The target is a DUF3081 domain-containing protein from Shewanella colwelliana: METQIKFTKALLAYSRVTHCGEKTARGYQFNDVEVWADFDGYTCYMQSGGVTLTLLFHGKFLLEYDSRDKLKRFIRQLDKLAH

The starting binder is a nanobody, numbered sequentially along its chain: QVQLVESGGGSVQAGGSLRLSCAASGNTFNIVVMGWFRQAPGKEREGVAALFELFGSTYYADSVKGRFTVSLDNAKNTVYLQMNSLKPEDTALYYCAAHDGGTIYGLDELRTYNYWGQGTQVTVSA

Computed backbone of the complex, before any changes:
């Protein structure tokens, strides 16, 4: 099954924030992107500008947003981080 | 409010091709995902192909990869499904779907989509 979201791009962006970012109360932040994981480390979260990407098992995800412009900005941030 | 109208369904022998179209009308400027689902008799509706152009992402079900292609004409707000090398197992009612806000649970997830067409029948004979 081909992923609906570029899961490897999202994981690269997540890794970039954990390596380059500063520690926060729940994870790491680099630029305006925060990442964190649940207690077991199986669910990963990425948040920026009111948009939250949740990375689940088996390449599953959910993406929460409240406007098209915020979603476009978030996607650009992911692309930049995964560069 | 968005309306979706499918066309292009029909009957074809195995190995043949069909091209489905789905035209979106109404308040379409917030649509960010469009896709195709299908439902065969006695089965659950399943995702076939979808396009999330802002993210540069496509989805294809494993059973259709390499045979089906989803594409979008932004000028006409129309999504297409090119279906090649058709098999009897592809026989189903094909639905167009669109997402214009809220939560994207996955491009193949029914609950991602806010709007649905009425469907167009595709029948593939052996």
């Amino acid at each position: 099954m081909e992923t609906q979201i570029k899961f490897t791009k999202a994981l690269l962006a997540y890794s970039r924030v954990t390596h380059c970012g500063e520690k926060t109360a729940r994870g790491y932040q680099f630029n305006d992107v925060e990442v964190w994981a649940d207690f077991d480390g199986y669910t990963c979260y990425m948040q920026s500008g009111g948009v939250t990407l949740t990375l689940l098992f088996h390449g599953k995800f959910l993406l929460e947003y409240d406007s098209r412009d915020k979603l476009k900005r978030f996607i650009r941030q992911l692309d930049k981080l995964a560069h | 409010q968005v309306q979706l109208v499918e066309s292009g369904g029909g009957s074809v022998q195995a190995g043949g091709s069909l091209r489905l179209s789905c035209a979106a009308s109404g308040n379409t400027f917030n649509i960010v995902v469009m896709g195709w689902f299908r439902q065969a008799p006695g089965k659950e509706r399943e995702g076939v192909a979808a396009l999330f152009e802002l993210f540069g992402s496509t989805y294809y079900a494993d059973s259709v990869k390499g045979r089906f292609t989803v594409s979008l004409d932004n000028a006409k707000n129309t999504v297409y499904l090119q279906m090649n090398s058709l098999k009897p197992e592809d026989t189903a009612l094909y639905y167009c779907a669109a997402h214009d806000g809220g939560t994207i649970y996955g491009l193949d997830e029914l609950r991602t989509y806010n709007y649905w067409g009425q469907g167009t029948q595709v029948t593939v004979s052996a």

All structures and outcomes here are computed from models, not measured.

If you tried F55->L in CDR2 and D100->T in CDR3, what would you anticipate for binding? Result: a predicted decline. The binder's F55 rests against the target's I5, I75 and L78, and the smaller leucine no longer reaches L78. Position 100 only grazes the target's Y65 either way. The lost packing may matter, but neither substitution is tested alone. The starting design remains the parent, the best design so far.

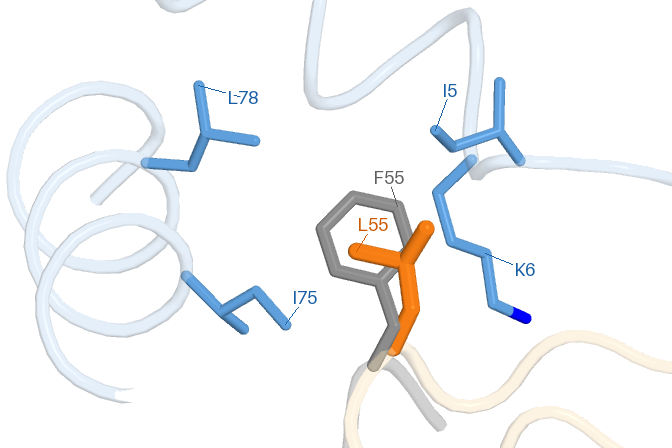
F55->L near the target's I5, I75 and L78, with the old side chain gray, the new one orange and target residues blue. Throughout, dashed lines are the polar contacts of just the one model drawn; some don't hold up in repeat predictions, and the text doesn't count them.

Is F52->E in CDR2, with E109->V in CDR3, enhancing, neutral or detrimental? Result: strongly detrimental to predicted affinity, with no reliable pose. The parent's F52 lies against the target's L63 and L71, while its E109 makes no lasting contact. Putting a charge against those leucines is the likelier culprit.

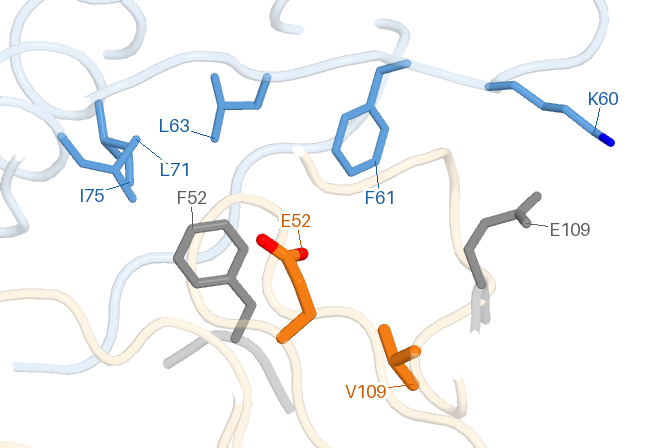
F52->E and E109->V, with the target's K60, F61, L63, L71 and I75.

What happens to affinity when G106->R and D108->H enter CDR3? Result: predicted affinity falls sharply, and the mutant cannot be placed with confidence. In the parent, G106 brushes the target's F61 and D108 its M1. Such light contacts explain little, though arginine may not fit where glycine does.

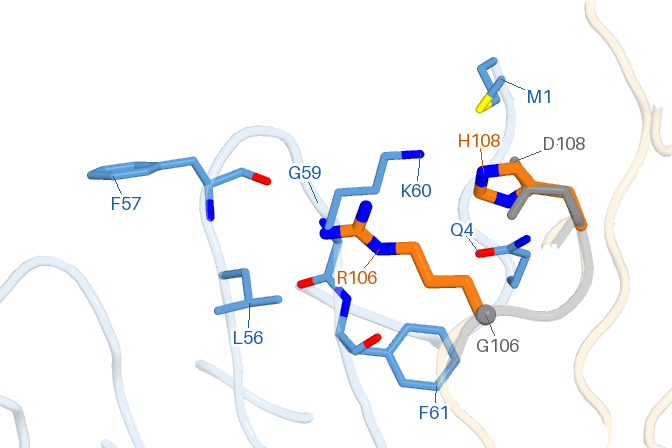
G106->R and D108->H overlaid on the parent's pose, near the target's M1, Q4, K60 and F61.

What would you expect from I104->V and L107->T, both in CDR3? Result: a decline in modelled binding. The binder's I104 contacts the target's F61, L63 and Y65. The shorter valine keeps the backbone hydrogen bond to L63 but packs only against F61. The new T107 hydrogen-bonds to the target's Q4 and the binder's F55 reaches L63, apparently without making up the loss.

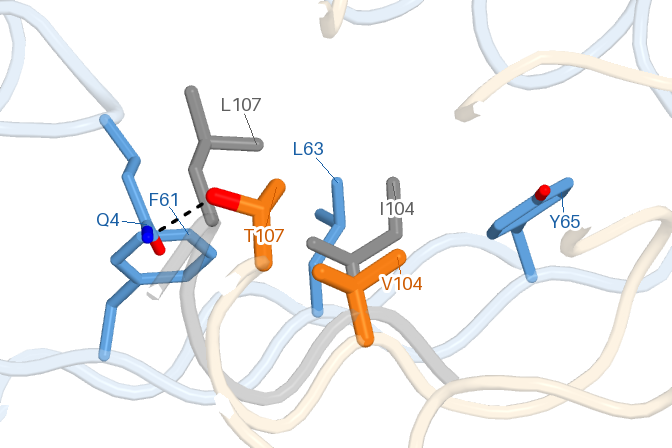
I104->V and L107->T, with the target's Q4, F61, L63 and Y65.

How would you classify I104->F alone? Result: neutral for predicted affinity, so the parent stays. The ring keeps the contacts with the target's F61 and L63, backbone bond included, but gives up Y65. The pose shifts, and the target's R68 gains hydrogen bonds with the binder's N30 and I31 and a salt bridge with its E53. Gains and losses seem to cancel.

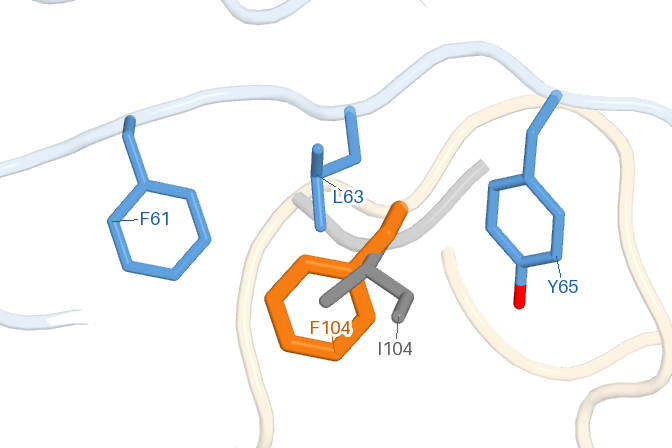
I104->F beside the target's F61, L63 and Y65.

How does affinity respond to V32->E in CDR1 and D108->Y in CDR3? Result: predicted affinity drops steeply, and no trustworthy pose emerges. The parent's V32 leans on the target's R68, and its D108 hardly meets M1. Glutamate might seem a natural partner for arginine, but this spot may prefer nonpolar contact. The bulky tyrosine could also be responsible.

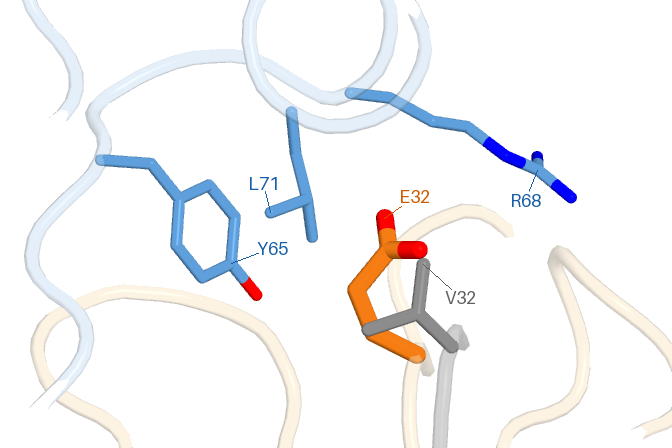
V32->E near the target's Y65, R68 and L71.

If you combined F55->L with I104->F, what would you anticipate? Result: a predicted improvement, and this mutant becomes the parent. The binder's L55 trades the target's I5 and L78 for F61 while keeping I75. Its F104 holds F61 and L63, as it did alone. In CDR1, N30 bonds to the backbone of the target's R68, and V32 picks up Y65. Since I104->F alone is neutral, leucine helps in this setting, perhaps by letting both side chains settle around F61.

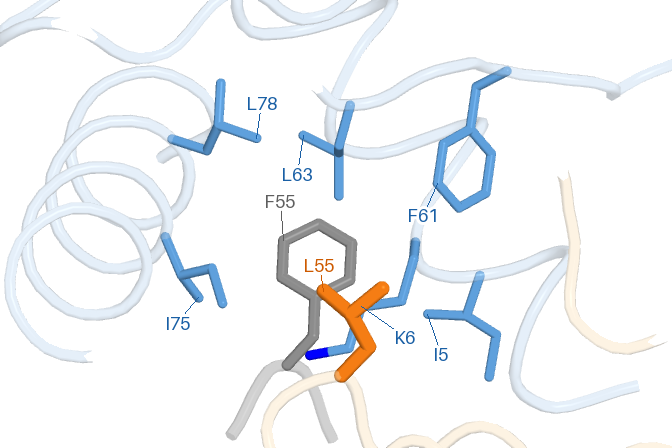
F55->L among the target's I5, F61, L63, I75 and L78.

Is H99->N in CDR3 enhancing, neutral or detrimental? Result: enhancing, by prediction, and the substitution is carried forward. Histidine and asparagine both hydrogen-bond to the target's Y65, while the binder's E53 now forms a salt bridge with the target's R68. The smaller side chain may let the loops sit more comfortably.

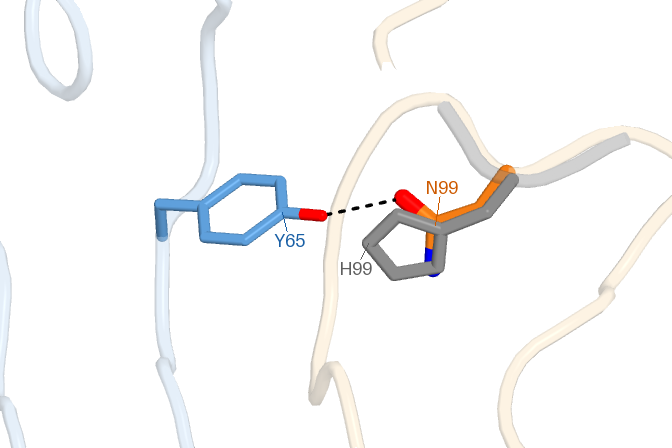
H99->N beside the target's Y65.

What happens to affinity with N99->T? Result: predicted affinity falls a long way. Threonine loses the hydrogen bond and scarcely reaches the target's Y65, and the binder's V32 loses the target's L71. A short side chain that branches next to the backbone may be the wrong shape for engaging Y65.

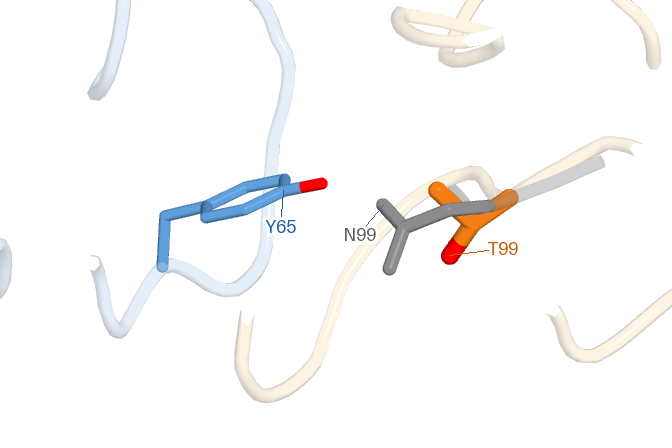
N99->T beside the target's Y65.

What would you expect from restoring isoleucine with F104->I? Result: a large predicted decline. In this parent, F104 touches the target's F61 and Y65. Isoleucine contacts L63 and Y65 and keeps the backbone bond, but lets go of F61, as does the binder's L55. The binder's N30 also loses the target's S67, and the E53 salt bridge breaks, though G101 gains a backbone bond to Y65. With leucine at 55, the interface seems to depend on the ring.

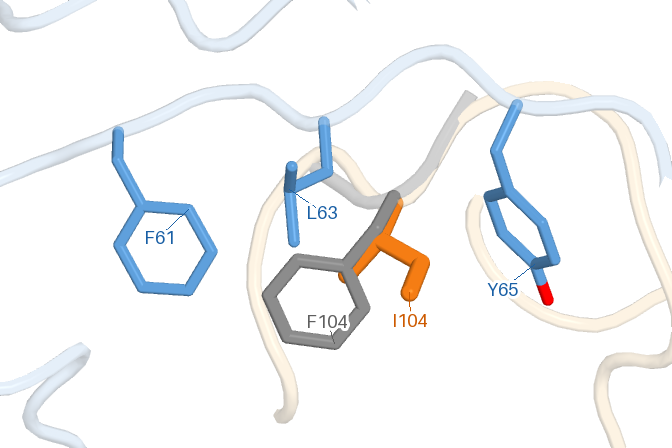
F104->I with the target's F61, L63 and Y65.

Where would you class T58->S in CDR2? Result: neutral for predicted affinity, and the parent keeps threonine. Both residues merely skim the target's E2, so the missing methyl group probably has little to do at the interface.

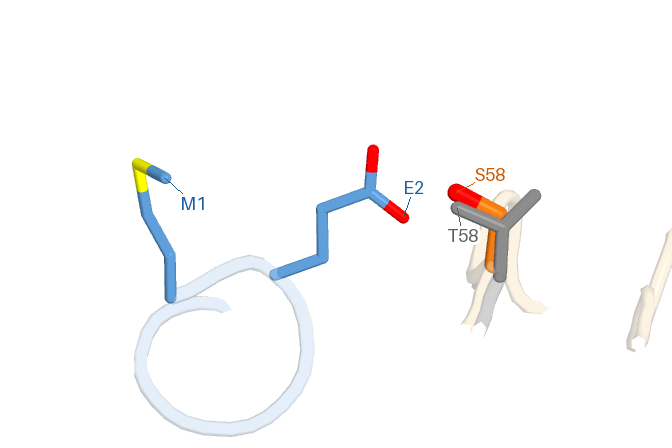
T58->S near the target's M1 and E2.

What does the neighboring S57->N do to affinity? Result: predicted affinity falls sharply, leaving no dependable pose. The parent's S57 makes only glancing contact with the target's E2, so the contacts do not explain the drop.

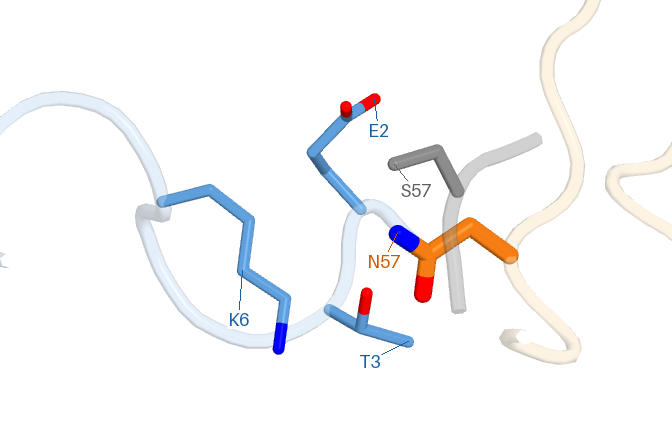
S57->N overlaid on the parent's pose, near the target's E2, T3 and K6.

If you tried S57->H with F104->V, what would you anticipate? Result: a steep decline in modelled binding. Histidine reaches further than serine, hydrogen-bonding to the target's T3 and touching F61, and the binder's G101 gains a backbone bond to Y65. Valine, however, loses the ring's packing against the target's F61 and Y65, keeping only the backbone bond to L63. That loss is a plausible cause, although histidine may contribute.

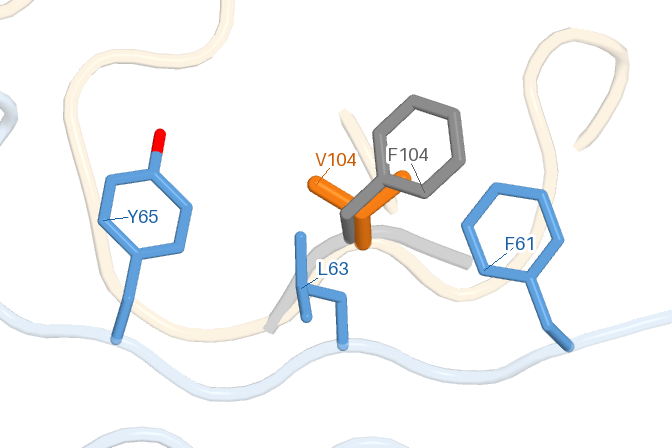
F104->V with the target's F61, L63 and Y65.

Is L55->M with F104->I enhancing, neutral or detrimental? Result: strongly detrimental, by prediction. Methionine keeps the target's I75 but misses F61, and the other contact changes mirror those of F104->I alone. That substitution already causes a large drop, so all we learn about the flexible methionine is that it offers no rescue.

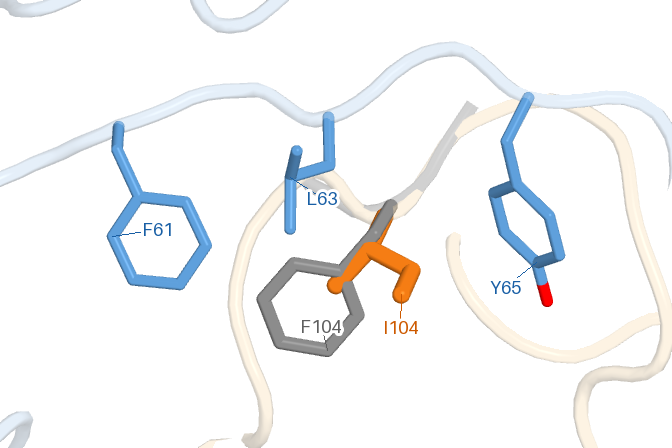
F104->I beside the target's F61, L63 and Y65.

What happens to affinity when CDR1 takes N30->S and V32->D? Result: predicted affinity falls heavily. Serine gives up N30's hold on the target's S67 and the R68 backbone. Aspartate replaces V32's packing against the target's Y65, R68 and L71 with a hydrogen bond to Y65 and a salt bridge to R68. The pose shifts and further polar contacts form, but the binder's F52 loses L63, its L55 loses F61, and its E53 loses R68. The new polar links appear to be a poor exchange for nonpolar packing.

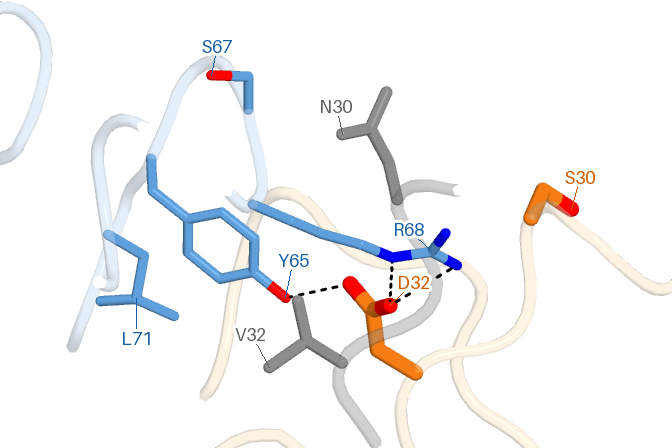
N30->S and V32->D, with the target's Y65, S67, R68 and L71.

What would you expect from F29->Y in CDR1 with N99->L in CDR3? Result: a predicted improvement, and both are kept. Where F29 only brushes the target's R68, tyrosine lies against R68 and D69 and hydrogen-bonds to D69, presumably through its added hydroxyl. Leucine packs against the target's Y65 and bonds to it through the backbone, and the binder's N30 and G101 add backbone bonds to Y65 too. The binder's E53 salt bridge and its T103 contact with the target's E64 disappear. Either substitution could be driving the gain.

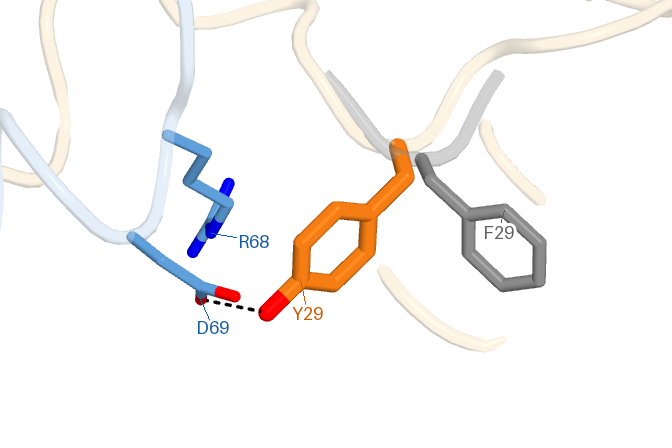
F29->Y beside the target's R68 and D69.

That mutant is the best design overall. It differs from the start by F29->Y, F55->L, H99->L and I104->F, has a confidently modelled interface, and is predicted to bind far better: QVQLVESGGGSVQAGGSLRLSCAASGNTYNIVVMGWFRQAPGKEREGVAALFELLGSTYYADSVKGRFTVSLDNAKNTVYLQMNSLKPEDTALYYCAALDGGTFYGLDELRTYNYWGQGTQVTVSA

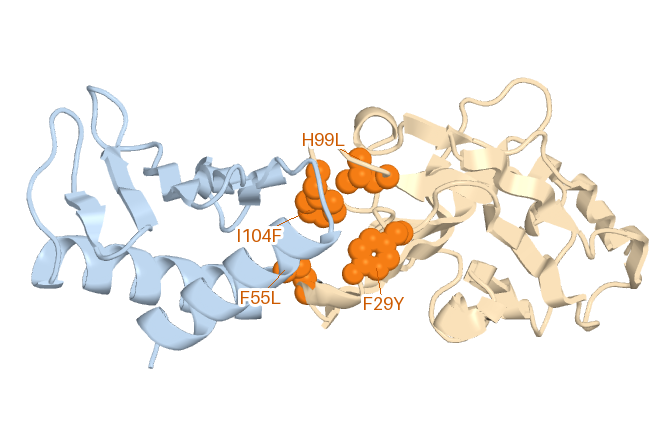
The final complex, with the target pale blue, the binder pale orange and the side chains that differ from the start as orange spheres.

The predictions favor a binder that covers the nonpolar surface between the target's strand (F61, L63) and helix (L71, I75). Phenylalanine at binder position 104 and leucine at 55 work as a pair around F61, with the backbone of 104 bonded to the strand. The binder's V32, F52, L54 and Y105 supply further packing. The target's Y65 is a hub for backbone hydrogen bonds, and binder position 99 does best with a residue that engages it, either asparagine or, alongside Y29, leucine. At the start of the target's helix, the favored design uses Y29 and N30 to hydrogen-bond to D69 and R68.

The same predictions argue against shrinking binder position 104 once L55 is present, and against threonine at 99 or asparagine at 57. Mutants with acidic residues at 32 or 52, or larger ones at 106 and 108, also fare badly, though each carries two substitutions. A salt bridge to the target's R68 appears optional, and extra polar contacts do not seem to repay lost packing.